# Side-chain replacements in a minibinder against a Ras-associating domain-containing protein

The target was a Ras-associating domain-containing protein from Clupeocephala.

Target sequence: MELKVWVDGALRVVCGLSQNTSCQDVVISLAQAIGQTGRYVLIMKVRGTERPLVADECPLQQLVQLGQLASEVQFILRRNGSVLRNGPQEEEISAVK

Starting minibinder: NKKKEENKKILFGSFIVKNENGKEEEEIIVAFKVKKDSSEKKEKKKAKKLFKKLMKKYPSKEFKKEAKKTLKKILKKIKKIFNQ

Computed backbone of the complex, before any changes:
């Protein structure tokens, strides 16, 4: 089974996946393949609506649950916190953590 | 994180397939997950079957050459995993 993921405007095909492959495993695989360190999040986009997947979610199971809409799904790898607009300040001020 | 790393290992191979089918280059990333409670023979068979399907899907001579190199690396890593 395979998952197509957009990374920096390039489409990458991740092969060897199963229904039990976690989002974290996919992110780790992609980050290692591109060789860039950082925090990444996998985004599921359907008809303009974006939803980040959490680490324990399984992208292939999400496609099954979407049924006919699965053909419209795009996965995007986004670098989390790479904007750096609030890097040090975000770390000191953020109460989300 | 560390618990998943100890139970299962993920082996990667990445290579670029330059095809004209989509008018753009595709990068293929192979995320092969080894089950430690399986056998070396079984995991090698799974890897070979995966790459056979990939070479059938992407029939270019360049892809097949790189895919075979990547498969050899994965088979070596599978051997090391089960011999440790």
């Amino acid at each position: 089974m395979e998952l197509k993921v957009w990374v920096d405007g390039a489409l990458r095909v991740v092969c060897g996946l199963s229904q039990n492959t976690s989002c974290q495993d996919v992110v780790i695989s992609l980050a290692q393949a591109i060789g860039q360190t950082g925090r990444y999040v996998l985004i599921m986009k359907v008809r303009g609506t974006e939803r980040p997947l959490v680490a324990d979610e399984c992208p292939l199971q999400q496609l099954v649950q979407l049924g006919q809409l699965a053909s419209e799904v795009q996965f995007i790898l986004r670098r989390n916190g790479s904007v750096l607009r609030n890097g040090p300040q975000e770390e000191e001020i953020s109460a989300v953590k | 994180n560390k618990k998943k790393e100890e139970n299962k290992k993920i082996l990667f191979g990445s290579f670029i397939v330059k095809n004209e089918n989509g008018k753009e280059e595709e990068e293929i990333i192979v995320a092969f997950k080894v089950k430690k409670d399986s056998s070396e023979k079984k995991e090698k068979k799974k890897a070979k079957k995966l790459f056979k399907k990939l070479m059938k899907k992407y029939p270019s001579k360049e892809f097949k050459k790189e895919a075979k190199k990547t498969l050899k690396k994965i088979l070596k890593k599978i051997k090391k995993i089960f011999n440790q």

All structures and outcomes below are computed predictions, and none was measured in an experiment.

## Step 1: K4Y

With K4Y, the binder was predicted to bind better, and this became the best design so far. K4, in a loop, had only grazed target D56, and Y4 made no lasting contact with the target, so the contacts did not explain the gain.

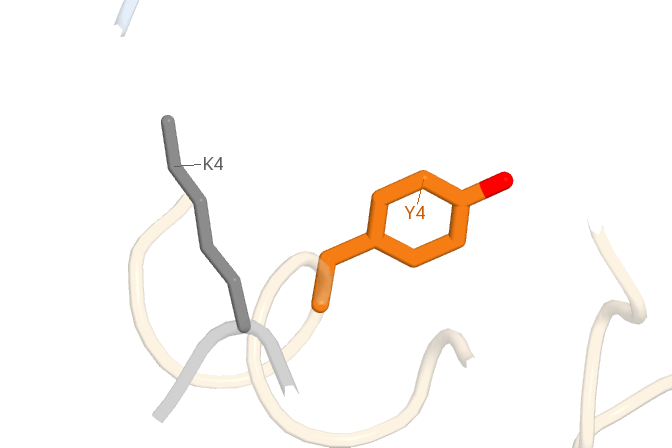
K4Y, with the old binder overlaid on the new pose and no target residue near enough to draw (old side chains are gray, new ones orange and target residues blue throughout the close-ups). In every panel, a dashed line is a polar contact in that particular model; the text goes by what most predictions agree on, which may be fewer bonds.

## Step 2: V30P

V30P was predicted to bind far worse. V30, in the binder's second strand, had lightly touched target C15; with proline, no reliable complex emerged. Its neighbours I29 and A31 formed backbone hydrogen bonds with the target, and proline, lacking an amide hydrogen, probably disrupted the strand carrying them.

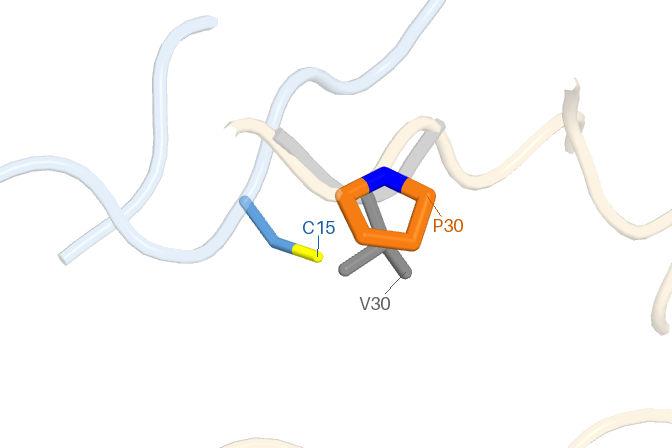
V30P beside target C15.

## Step 3: F12K

The F12K variant was predicted to bind far worse. F12, in the first strand, had rested against Q32 and A33 of the target helix, whereas the lysine variant could not be placed with confidence. A charged group may have been costly at this packing site.

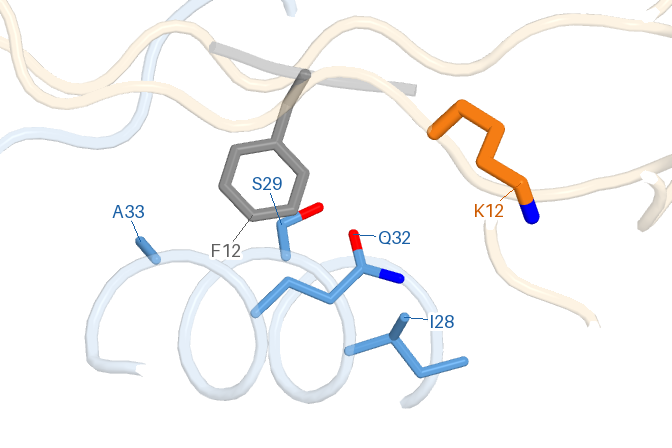
F12K, overlaid on the earlier pose, with target I28, S29, Q32 and A33.

## Step 4: F12V

F12V was predicted to bind far better and was kept alongside K4Y. Packing moved from target Q32 and A33 to S29 and Q32, and binder I10 gained a backbone hydrogen bond to Q32. Valine, compact and well suited to strands, may have let this strand settle against the helix.

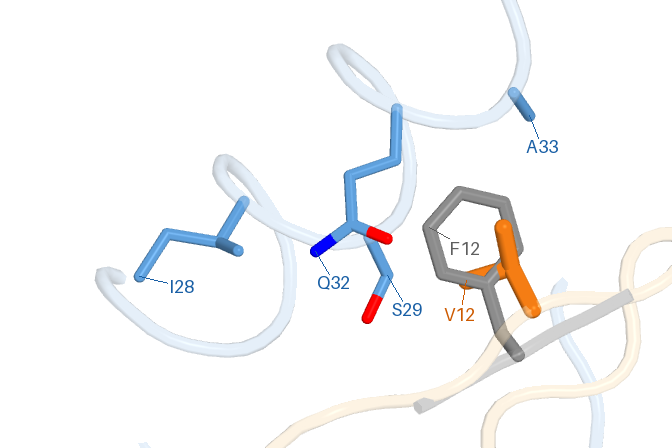
F12V with target I28, S29, Q32 and A33.

## Step 5: E27P

Replacing E27 with proline gave far worse predicted binding. This second-strand position kept its backbone hydrogen bond to target V13 but lost its packing and salt bridge with R12. Binder I28 also lost contact with V13. New packing by binder V12 and I29 apparently could not compensate.

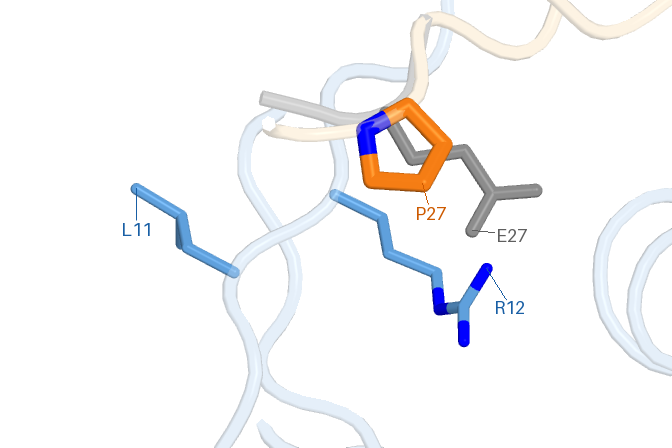
E27P with target L11 and R12.

## Step 6: I29W

I29W was predicted to bind far worse. In the second strand, I29 had packed against target R12 and A33 and formed backbone hydrogen bonds with V13 and C15. Tryptophan yielded no dependable binding arrangement, probably being too bulky for the space between the target's strand and helix.

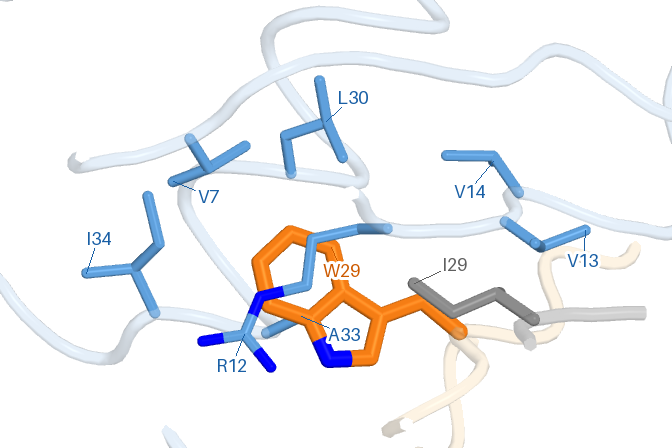
I29W among target V7, R12, V13, V14, L30, A33 and I34.

## Step 7: I28E

Predicted binding was far worse with I28E. The second-strand isoleucine had lain against target V13, and the glutamate variant had no well-defined position on the target. The replacement likely traded a hydrophobic contact for a poorly accommodated charge.

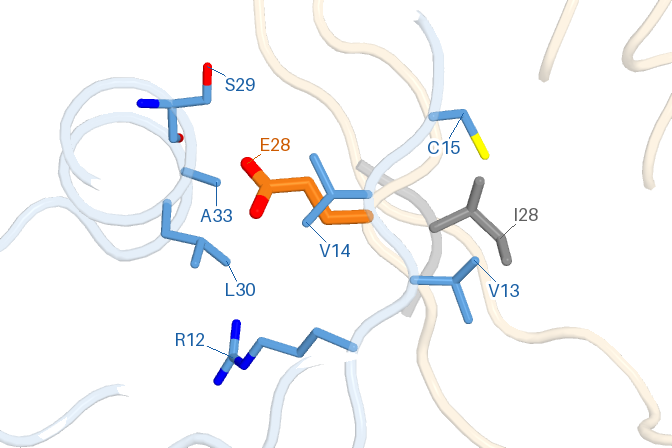
I28E, overlaid on the earlier pose, with target R12 to C15, S29, L30 and A33.

## Step 8: I10Y

I10Y was predicted to bind far worse than the best design so far. In the first strand, I10 had packed against target D25 and I28 and made a backbone hydrogen bond to Q32. Tyrosine touched and hydrogen-bonded to D25 but lost the other two partners, which seemingly outweighed added packing by binder V12 and I29.

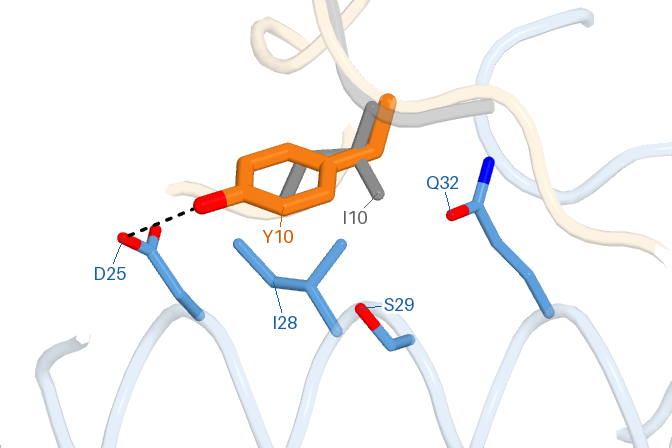
I10Y with target D25, I28, S29 and Q32.

## Step 9: L50V

The L50V replacement was predicted to bind far worse. Both residues, in the binder's first helix, packed against target G16, so the contacts offered no explanation. Valine is shorter and less favourable in helices, and either property could have mattered.

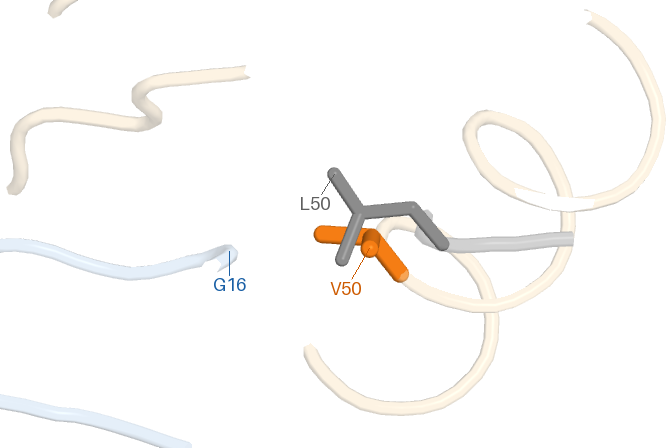
L50V beside target G16.

## Step 10: L54F

With L54F, in the same helix, the design was predicted to bind far worse. Phenylalanine retained leucine's contact with target C15, while binder V12 and I29 gained packing on target A33 and V14, respectively. These contacts did not account for the decline, though the ring may have fitted poorly.

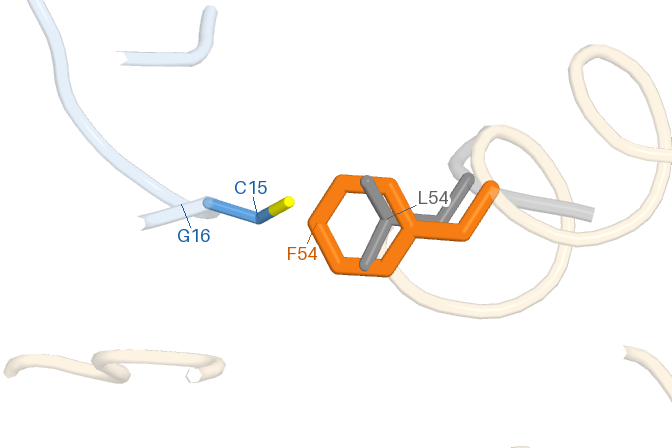
L54F with target C15 and G16.

## Step 11: I29Y

I29Y was predicted to bind far worse. Tyrosine preserved isoleucine's backbone bonds and packing, reached target L30 and added a hydrogen bond to target R12. Together with the tryptophan result, this suggested that a large aromatic ring strained the site despite its extra contacts.

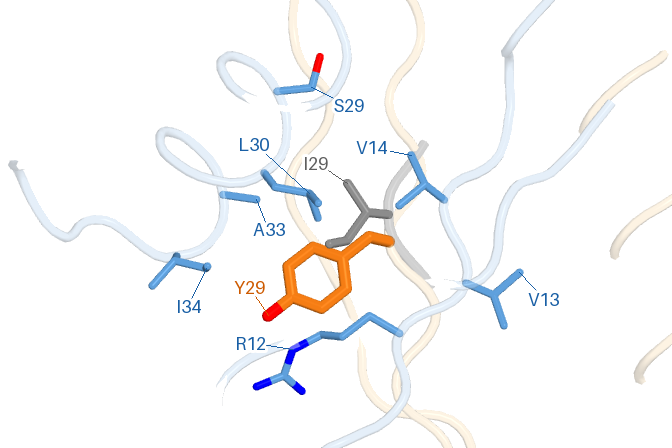
I29Y among target R12, V13, V14, S29, L30, A33 and I34.

## Step 12: V30F

V30F led to far worse predicted binding. Like valine, phenylalanine only brushed target C15. Binder V12 gained contact with target A33, but binder I10 lost its hydrogen bond to target Q32. As with proline, the harm may have come from disturbing the binder's own structure.

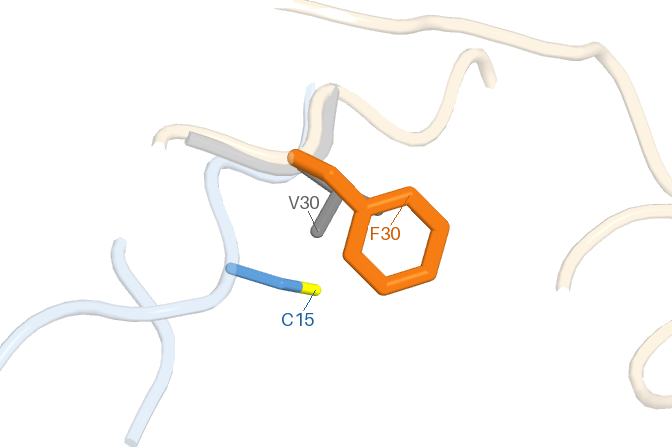
V30F beside target C15.

## Step 13: K33H

The K33H variant was predicted to bind far worse. The second-strand lysine had formed a salt bridge with target D25, which the largely neutral histidine merely packed against. The binder shifted, and its K8 paired with D25 instead. Meanwhile, binder I10, I28 and Y58 lost their contacts with target Q32, V13 and E2, respectively, suggesting that K33 had helped anchor the binder.

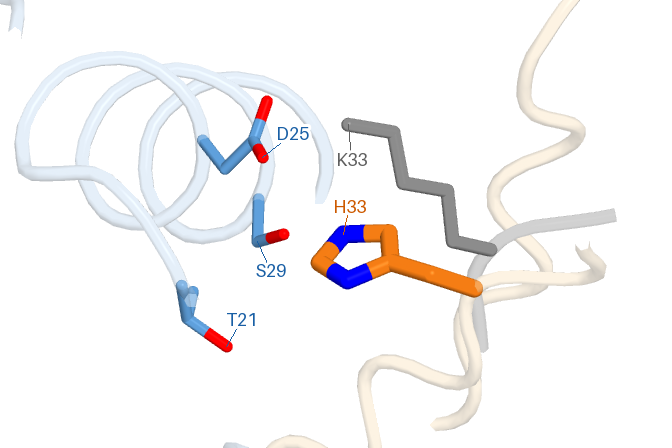
K33H with target T21, D25 and S29.

## Step 14: I29V

I29V was predicted to bind about as well as the best design so far, and I29 was retained. Valine kept both backbone hydrogen bonds and the contact with target A33, while exchanging packing on R12 for V14. Binder V12 also reached target A33. The site thus appeared to accept branched aliphatic residues more readily than aromatics.

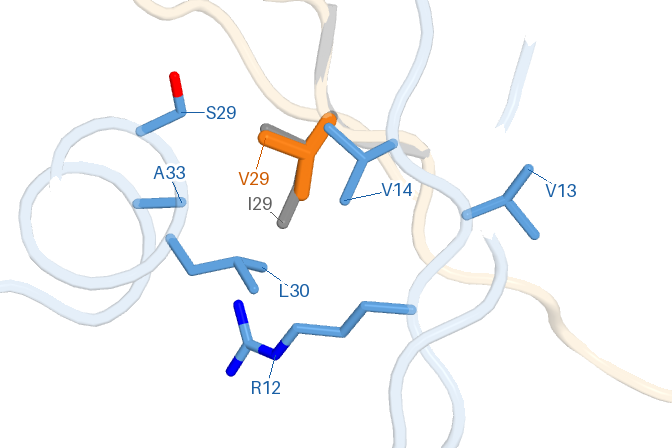
I29V with target R12, V13, V14, S29, L30 and A33.

## Step 15: K57R

With K57R, the binder was predicted to bind worse. Arginine preserved the salt bridge from the first helix to target E2, but hydrogen bonds from binder Y58 to E2 and from binder I10 to target Q32 disappeared. Its broader charged group may have altered the fit.

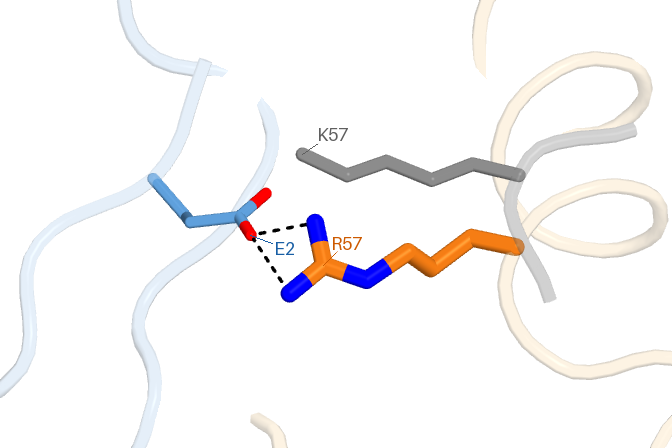
K57R beside target E2, with the old binder overlaid on the new pose.

## Step 16: V12L

V12L was predicted to bind far worse. Valine had packed against target S29 and Q32, whereas leucine produced no convincing complex. Since the larger phenylalanine had supported an interface, size alone was an unlikely cause; shape or leucine's weaker strand preference may have contributed.

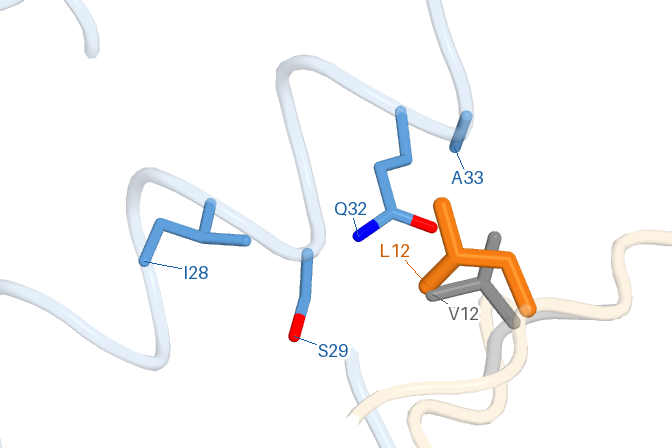
V12L, overlaid on the earlier pose, with target I28, S29, Q32 and A33.

## Step 17: E24I

Predicted binding became far worse with E24I. Neither residue at this loop position made persistent contact with the target, yet binder I10 and Y58 lost their hydrogen bonds to target Q32 and E2. The effect was presumably indirect, and its cause remained unclear.

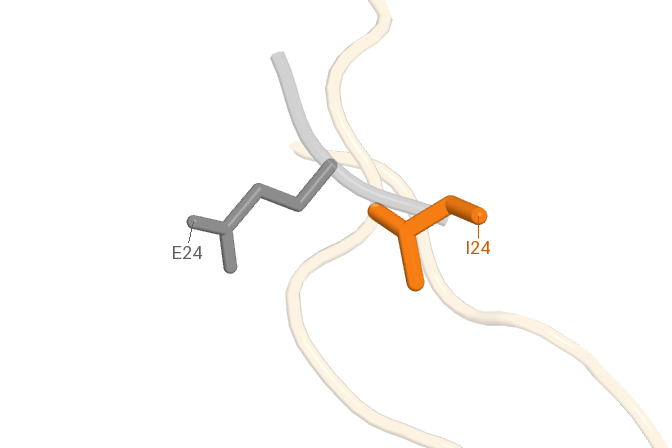
E24I, with the old binder overlaid on the new pose and no target residue near enough to draw.

## Step 18: V30P

V30P, now in a design carrying V12, was again predicted to bind far worse. Valine's slight contact with target C15 gave way to an uncertain placement of the binder, consistent with proline disrupting the pairing strand.

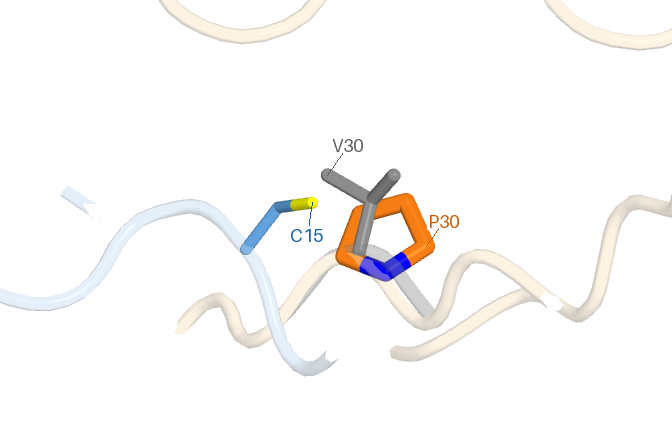
V30P beside target C15.

## The best design and what the target favours

The best design overall carried K4Y and F12V. It was predicted to bind far better than the starting design, with a confidently modelled interface.

Final minibinder: NKKYEENKKILVGSFIVKNENGKEEEEIIVAFKVKKDSSEKKEKKKAKKLFKKLMKKYPSKEFKKEAKKTLKKILKKIKKIFNQ

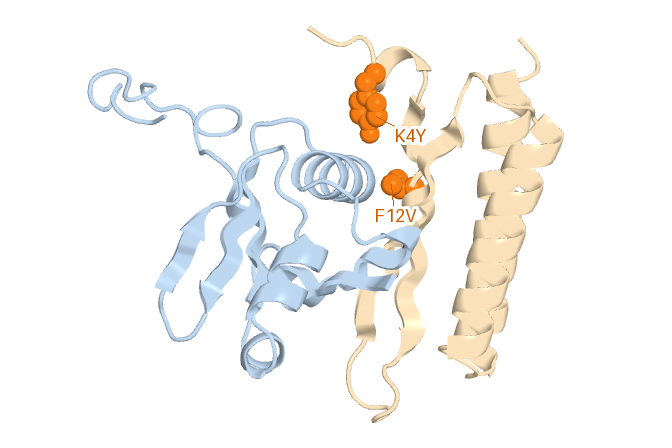
The whole final complex, with the target pale blue, the binder pale orange and side chains differing from the start as orange spheres.

The predictions favoured an intact binder strand pairing through positions 27, 29 and 31 with the backbone of target V13 and C15. Along it, they favoured glutamate at 27 for target R12, hydrophobic isoleucine at 28, isoleucine or valine at 29, and valine at 30. Binder I10 and V12 suited the target helix, while helical L50 and L54 covered target G16 and C15. Lysines at 33 and 57 matched target D25 and E2, with binder Y58 also bonding to E2. In the binder's loops, Y4 and E24 were preferred for reasons the contacts did not reveal.

The predictions argued against proline in the pairing strand, charge at binder positions 12 and 28, and aromatic rings at 10, 29, 30 and 54. Even the conservative replacements V12L, L50V and K57R were disfavoured, and added contacts alone did not signal better predicted binding.